# Reshaping a minibinder against TsaE

An isoleucine on a helix of TsaE, a bacterial tRNA threonylcarbamoyladenosine biosynthesis protein, offered this 91-residue minibinder a nonpolar spot among charged neighbors.

Target sequence: MIIEVNNILEMNAFGKRLAKLLHGGEVIELVGDVGSGKTTLTKAIALELGAQEEVQSPSFTISRIYPVRDGLRLVHYDFYRLHDAGIMKQELDEVFRDQTTITVVEWGDIVSDVLPPDRLTLTIVPPSEVTRRIIVEASGPKSRKIEKAL

Starting binder: MEKAYKLLQRLLLLKFRGITEENKEEIKEIILELFDIALKELKKGRAEDKMVMDMVYVLENMSETDAKQVIEEEEFKKYMEEVEEEIKKNQ

Backbone model:
Amino acid sequence: MIIEVNNILEMNAFGKRLAKLLHGGEVIELVGDVGSGKTTLTKAIALELGAQEEVQSPSFTISRIYPVRDGLRLVHYDFYRLHDAGIMKQELDEVFRDQTTITVVEWGDIVSDVLPPDRLTLTIVPPSEVTRRIIVEASGPKSRKIEKAL
Amino acid sequence: MEKAYKLLQRLLLLKFRGITEENKEEIKEIILELFDIALKELKKGRAEDKMVMDMVYVLENMSETDAKQVIEEEEFKKYMEEVEEEIKKNQ
Repeated sequence: MIIEVNNILEMNAFGKRLAKLLHGGEVIELVGDVGSGKTTLTKAIALELGAQEEVQSPSFTISRIYPVRDGLRLVHYDFYRLHDAGIMKQELDEVFRDQTTITVVEWGDIVSDVLPPDRLTLTIVPPSEVTRRIIVEASGPKSRKIEKAL
Repeated sequence: MEKAYKLLQRLLLLKFRGITEENKEEIKEIILELFDIALKELKKGRAEDKMVMDMVYVLENMSETDAKQVIEEEEFKKYMEEVEEEIKKNQ
């Protein structure tokens, strides 16, 4: 499905709508260039989930973990600077099986063969400086349920 | 460099699981050993080696929040400054 957002407020509203459908164990892959709004969308998701810390871009930190509502946690990955994805394999195997974890992955191409087959992929295409098109692709049963409810 | 790879895998996994009283000493030992390996490789002029770059990147990552729990901040800062100095010599 395709969703158009015309400003940052609509991006935030979309992120909040998506977050209400997350209950643990979901993997969301964010695809888009620098400045496309991946971190903005992640901030909106985290806020709706009840994160008490402000989400920071993890570009220089590989990952950040945020406690959220209902004993869940949000793990936010950014693999932009990583050269060898193999060092992440043991961690990612554990993270993707944890039903108490909601995972958001930016720049996940380097780990694509470790990403779970059932994931929600959001491709953010910036036709203009402020307008975004979000291409939503569900790849399995759990992600399809989310896509249908958006 | 196989040792460094395994140490990085272990460090990242332990960081993800959370720092505990049971694993603090292991995490500190891994950090110190990674610094030792990184400095040796940098002094050999290998700043462009991908594993060396990933070691430095992971160690920089540890300095922001996690390293304070397992190693004195001044000691960690001293090692990072040595790494940064060696990187500058390779440029």

All structures and outcomes below were computed rather than measured.

At the start, binder helix 1 lay across that isoleucine, I87, and reached target E94 and V95. Binder helix 3 met the target loops carrying T61, I62 and R81 through D84.

## Design 1: L12I and F16E

Binder L12 rested on target I87, while F16 lay against target I65, R73, E91, E94 and V95. With L12I and F16E, the predicted hold loosened sharply. The binder could not be placed reliably. A carboxylate near E91 and E94 may have been repelled, but the branching of isoleucine could also have mattered. Both were discarded.

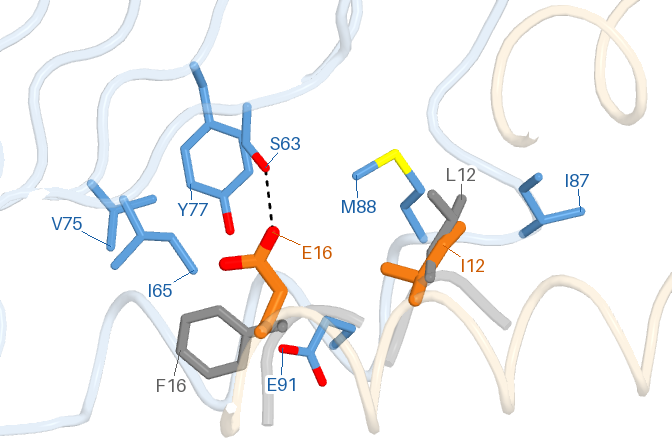
F16E and L12I near target I65, I87, M88 and E91, with old side chains gray, new ones orange and target residues blue. Each close-up shows one of several predicted models, with close polar atoms joined by dashes; the discussion ignores those that don't recur across predictions.

## Design 2: N90Q

Binder N90, on helix 4, had no lasting target contact. When N90Q was introduced, predicted binding stayed about the same. Glutamine found no steady partner either, which probably explained the result. The starting sequence remained the working design.

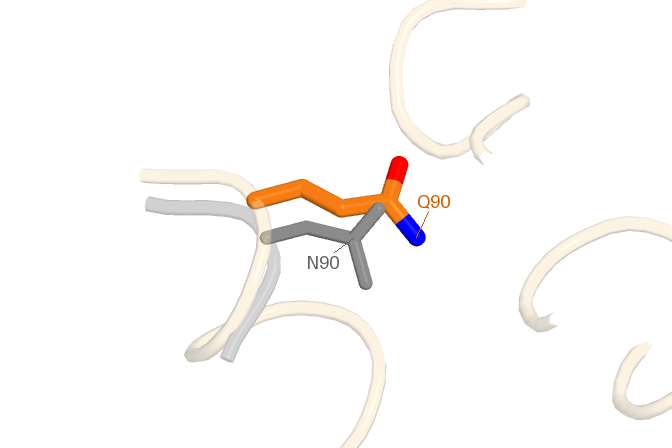
N90Q, with no target residue close enough to draw.

## Design 3: Y5L and M51W

Binder Y5 touched target G86 and I87 and hydrogen-bonded to the G86 backbone, while M51 grazed target D84. Per the model, Y5L with M51W probably lowered affinity. Leucine kept only I87, and tryptophan still just brushed D84. Binder Q9 gained a hydrogen bond to target Q90, while binder M53 left target H83. Either change could have been responsible, and neither was kept.

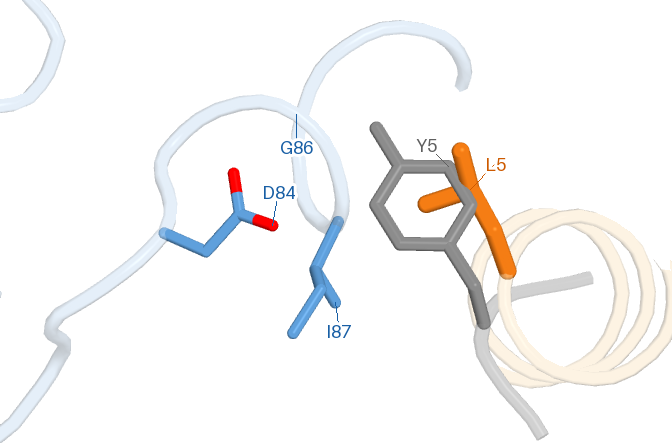
Y5L beside target D84, G86 and I87.

## Design 4: R17K and Y57N

Here R17K and Y57N were examined. Binder R17 lay against target E94 in a salt bridge, and Y57 touched target I62 and R81, bonding to the I62 backbone. Predicted binding was diminished. Lysine kept the bridge without the packing, and asparagine bonded to R81 but lost I62. Binder D54 picked up target I87 as binder M53 lost H83. The smaller side chains may have covered the target less well, and both were dropped.

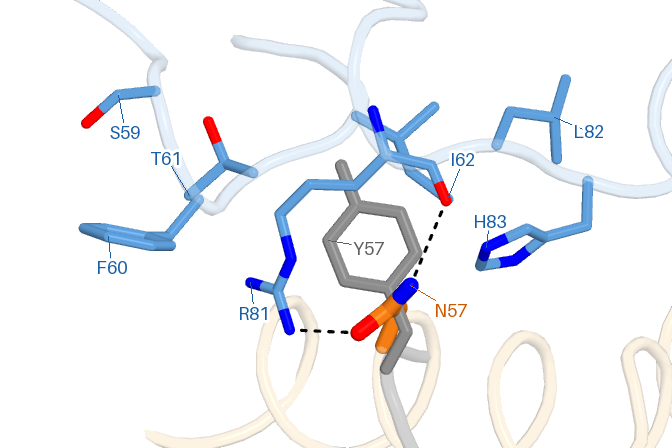
Y57N among target S59, I62, R81 and L82.

## Design 5: N61S

Binder N61, on helix 3, sat against target T61. The N61S variant was predicted to bind better and became the working design. Serine touched the same threonine, so the contacts did not explain the gain.

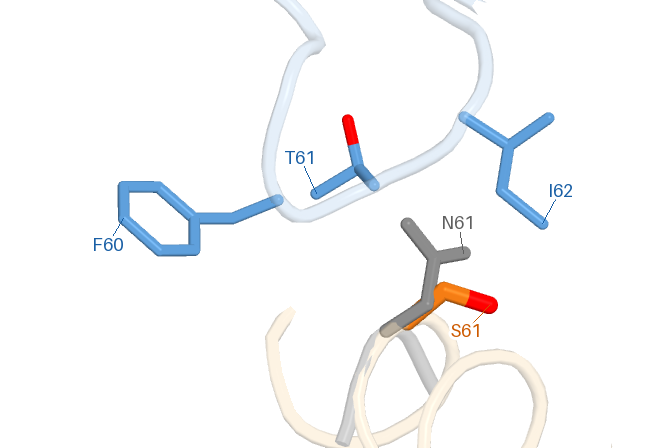
N61S next to target F60, T61 and I62.

## Design 6: L12F and Y57F

Binder L12 now touched target I87 and M88, while Y57 met target I62, R81 and L82 and bonded to the S59 backbone. With L12F and Y57F, the modelled grip weakened greatly. F12 additionally reached target I62 and E91, and F57 gained target F60 but lost L82 and the hydrogen bond. Extra bulk at 12 or the missing hydroxyl at 57 may have outweighed the added contacts. The pair was set aside.

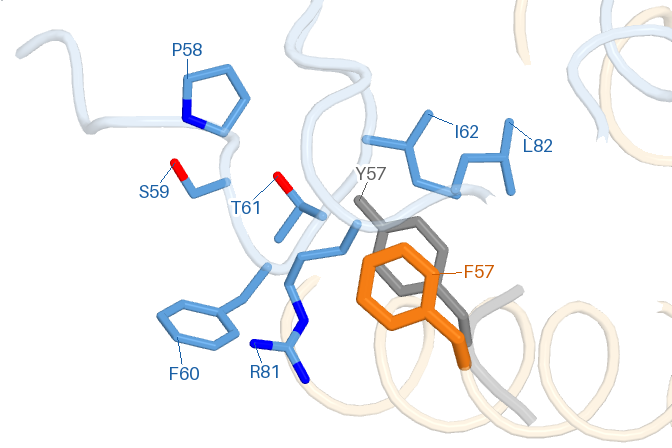
Y57F near target S59, F60, I62 and R81.

## Design 7: L12H

This change replaced only the binder leucine lying on target I87 and M88. Once L12H was introduced, predicted binding fell steeply, and no dependable complex emerged. A polar ring probably suited that greasy patch poorly, so leucine stayed.

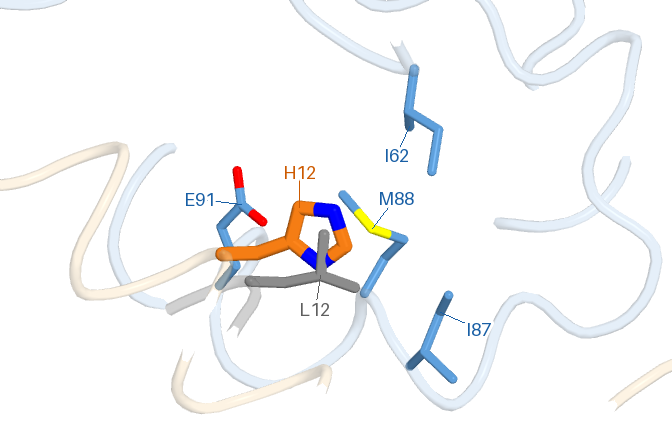
L12H facing target I62, I87, M88 and E91.

## Design 8: L12A and S61T

L12A shortened the same leucine over target I87 and M88, and S61T added a methyl to the binder serine touching target T61. According to the model, the pair probably cut affinity severely. The binding arrangement became uncertain. Lost nonpolar contact at 12 was a plausible cause, though S61T was never tested alone. Neither went forward.

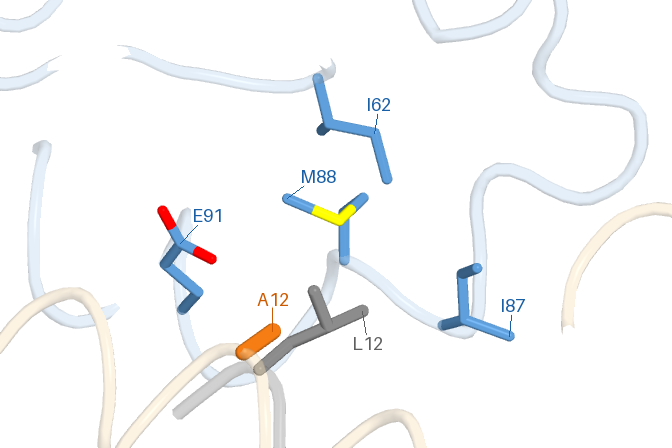
L12A opposite target I62, I87, M88 and E91.

## Design 9: K15R and M53E

Next came K15R and M53E. Binder K15 had skimmed target T61, and M53 had leaned on target H83. Computed binding was enhanced, and both joined the working design. Arginine lightly touched target T61, I62 and S63. Glutamate kept the H83 packing and added a hydrogen bond, while binder D54 lost its bond to that side chain. Glutamate may have been the better-placed partner for histidine, but the credit belonged to the pair.

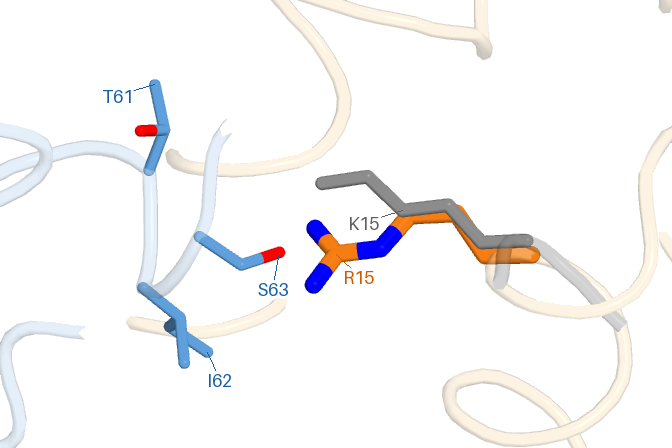
K15R alongside target T61, I62 and S63.

## Design 10: R15W and R17E

Binder R15 brushed target T61 through S63, and R17 formed a salt bridge with target E94. The R15W and R17E variant was expected to be far less able to bind. It gave no trustworthy placement. Reversing the charge opposite E94 probably brought repulsion, and tryptophan may also have fitted badly. Both arginines stayed.

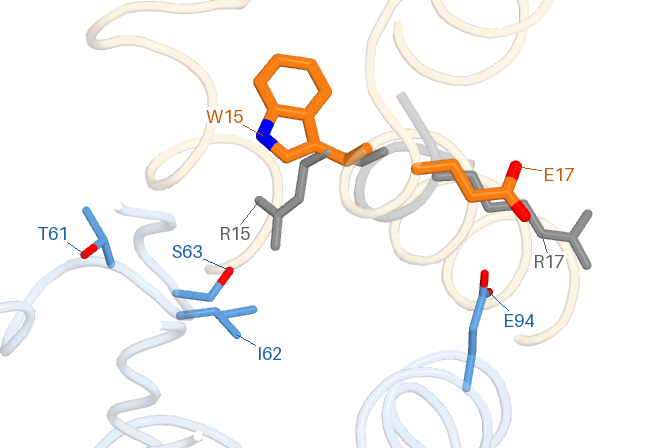
R15W and R17E with target T61, I62, S63 and E94.

## Design 11: E53D and D54E

Binder E53 touched and bonded to target H83, while D54 lay against target L82 and H83 and bonded to the H83 and D84 backbone. With E53D and D54E, the predicted hold slackened. D53 kept its bond but lost the packing. E54 lost the backbone bonds and brought its charge near target D84, although binder K50 gained a salt bridge there. Since net charge was unchanged, reach seemed to matter. The swap was rejected.

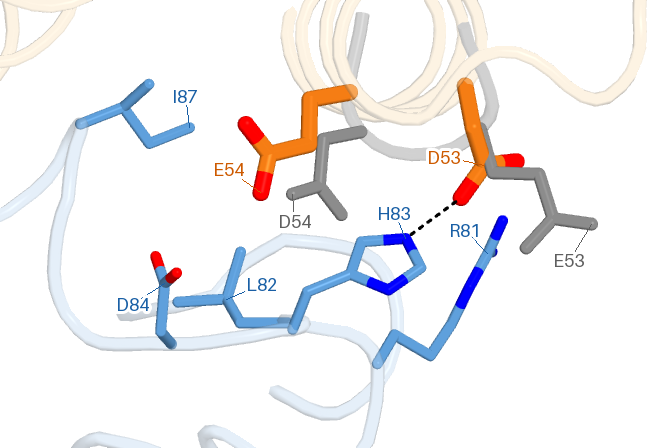
D54E and E53D by target L82, H83, D84 and I87.

## Design 12: Q9D and L12Y

Binder Q9 bonded to the target G86 backbone and touched I87 and Q90, while binder L12 rested on I87. When Q9D and L12Y went in, modelled binding weakened drastically, leaving no reliable structure. Aspartate may have been too short for the backbone bond, or tyrosine too large for the leucine's place. Neither was retained.

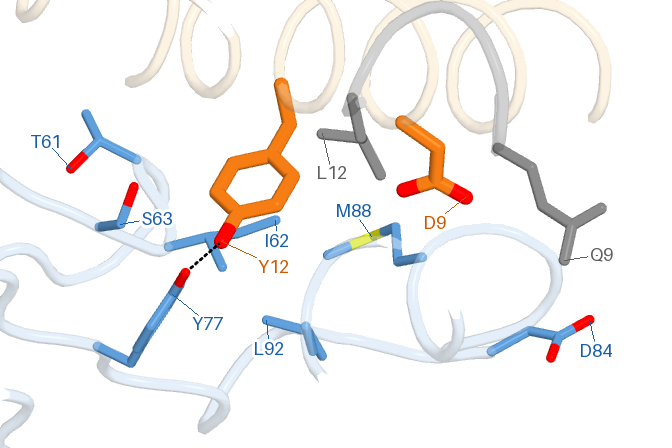
L12Y and Q9D amid target I62, Y77, D84 and M88.

## Design 13: Y5T and F16H

Binder Y5 still bonded to target G86 and touched I87, and F16 contacted target I65, R73, E91 and V95. Per the model, Y5T with F16H probably boosted affinity, and both entered the working design. Threonine only grazed target D84 and I87. Histidine kept E91 and V95 and hydrogen-bonded to R73. Binder Q9 gained a bond to target Q90, and binder M51 settled against D84. A polar ring may have suited this partly charged patch, though neither change was isolated.

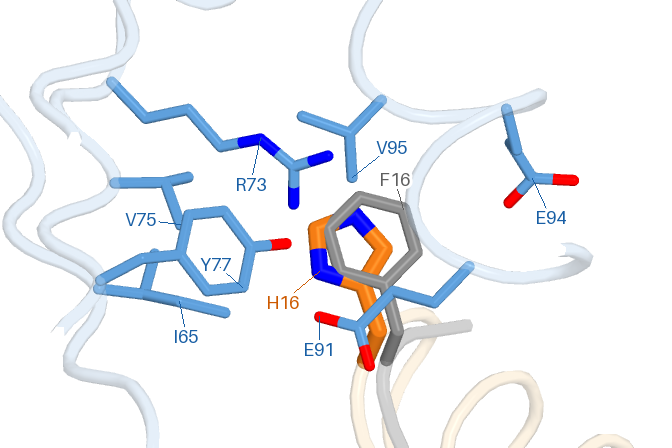
F16H near target I65, R73, E91 and V95.

## Design 14: L13T

Here L13T replaced a binder leucine spanning target Q90 and E94. Predicted binding was reduced. Threonine reached only Q90, and binder Q9 lost its hydrogen bond to that residue. The longer leucine probably covered the carbon stems of both target side chains better, and it was kept.

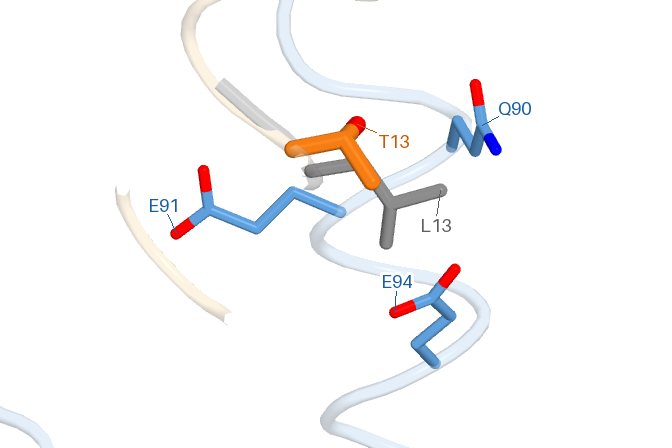
L13T beside target Q90, E91 and E94.

## Design 15: R17K and E64M

Binder R17 both pressed against and salt-bridged target E94, whereas binder E64 had no stable partner. The R17K and E64M variant was predicted to bind less well. Methionine reached target F60, while lysine again kept the bridge but lost the packing. That repeat suggested a benefit from arginine's broad, flat tip, although R17K was never tried alone. Both changes were dropped.

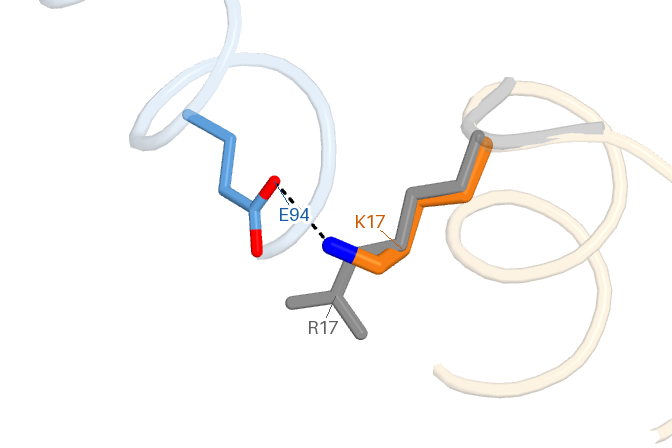
R17K opposite target E94.

## The resulting binder

Design 13 was the best overall, carrying Y5T, K15R, F16H, M53E and N61S. It had a confidently modelled interface and was predicted to bind far better than the start.

Final binder: MEKATKLLQRLLLLRHRGITEENKEEIKEIILELFDIALKELKKGRAEDKMVEDMVYVLESMSETDAKQVIEEEEFKKYMEEVEEEIKKNQ

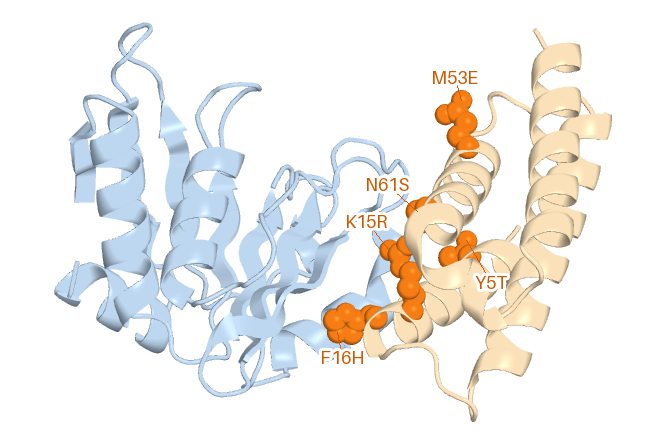
The whole final complex, with the target pale blue, the binder pale orange and side chains that differ from the start as orange spheres.

## What TsaE wanted from a binder

On binder helix 1, the predictions favored leucine at 12 against target I87, flanked by binder L8 and Q9, and leucine at 13 across target Q90 and E94. They also favored arginine at 17 for target E94 and, together with threonine at 5, histidine at 16 for target R73.

On helix 3, they favored glutamate at 53 (introduced with arginine at 15) and aspartate at 54 for the target H83 loop, tyrosine at 57 for packing and a backbone bond, and serine at 61 against target T61.

The clearest things to avoid were histidine at 12 and threonine at 13. Every design replacing L12 fared far worse in the predictions, though most carried a second change. Paired changes also argued, less directly, against acids at binder positions 9, 16 and 17, swapping the acids at 53 and 54, and giving up the tyrosine at 57.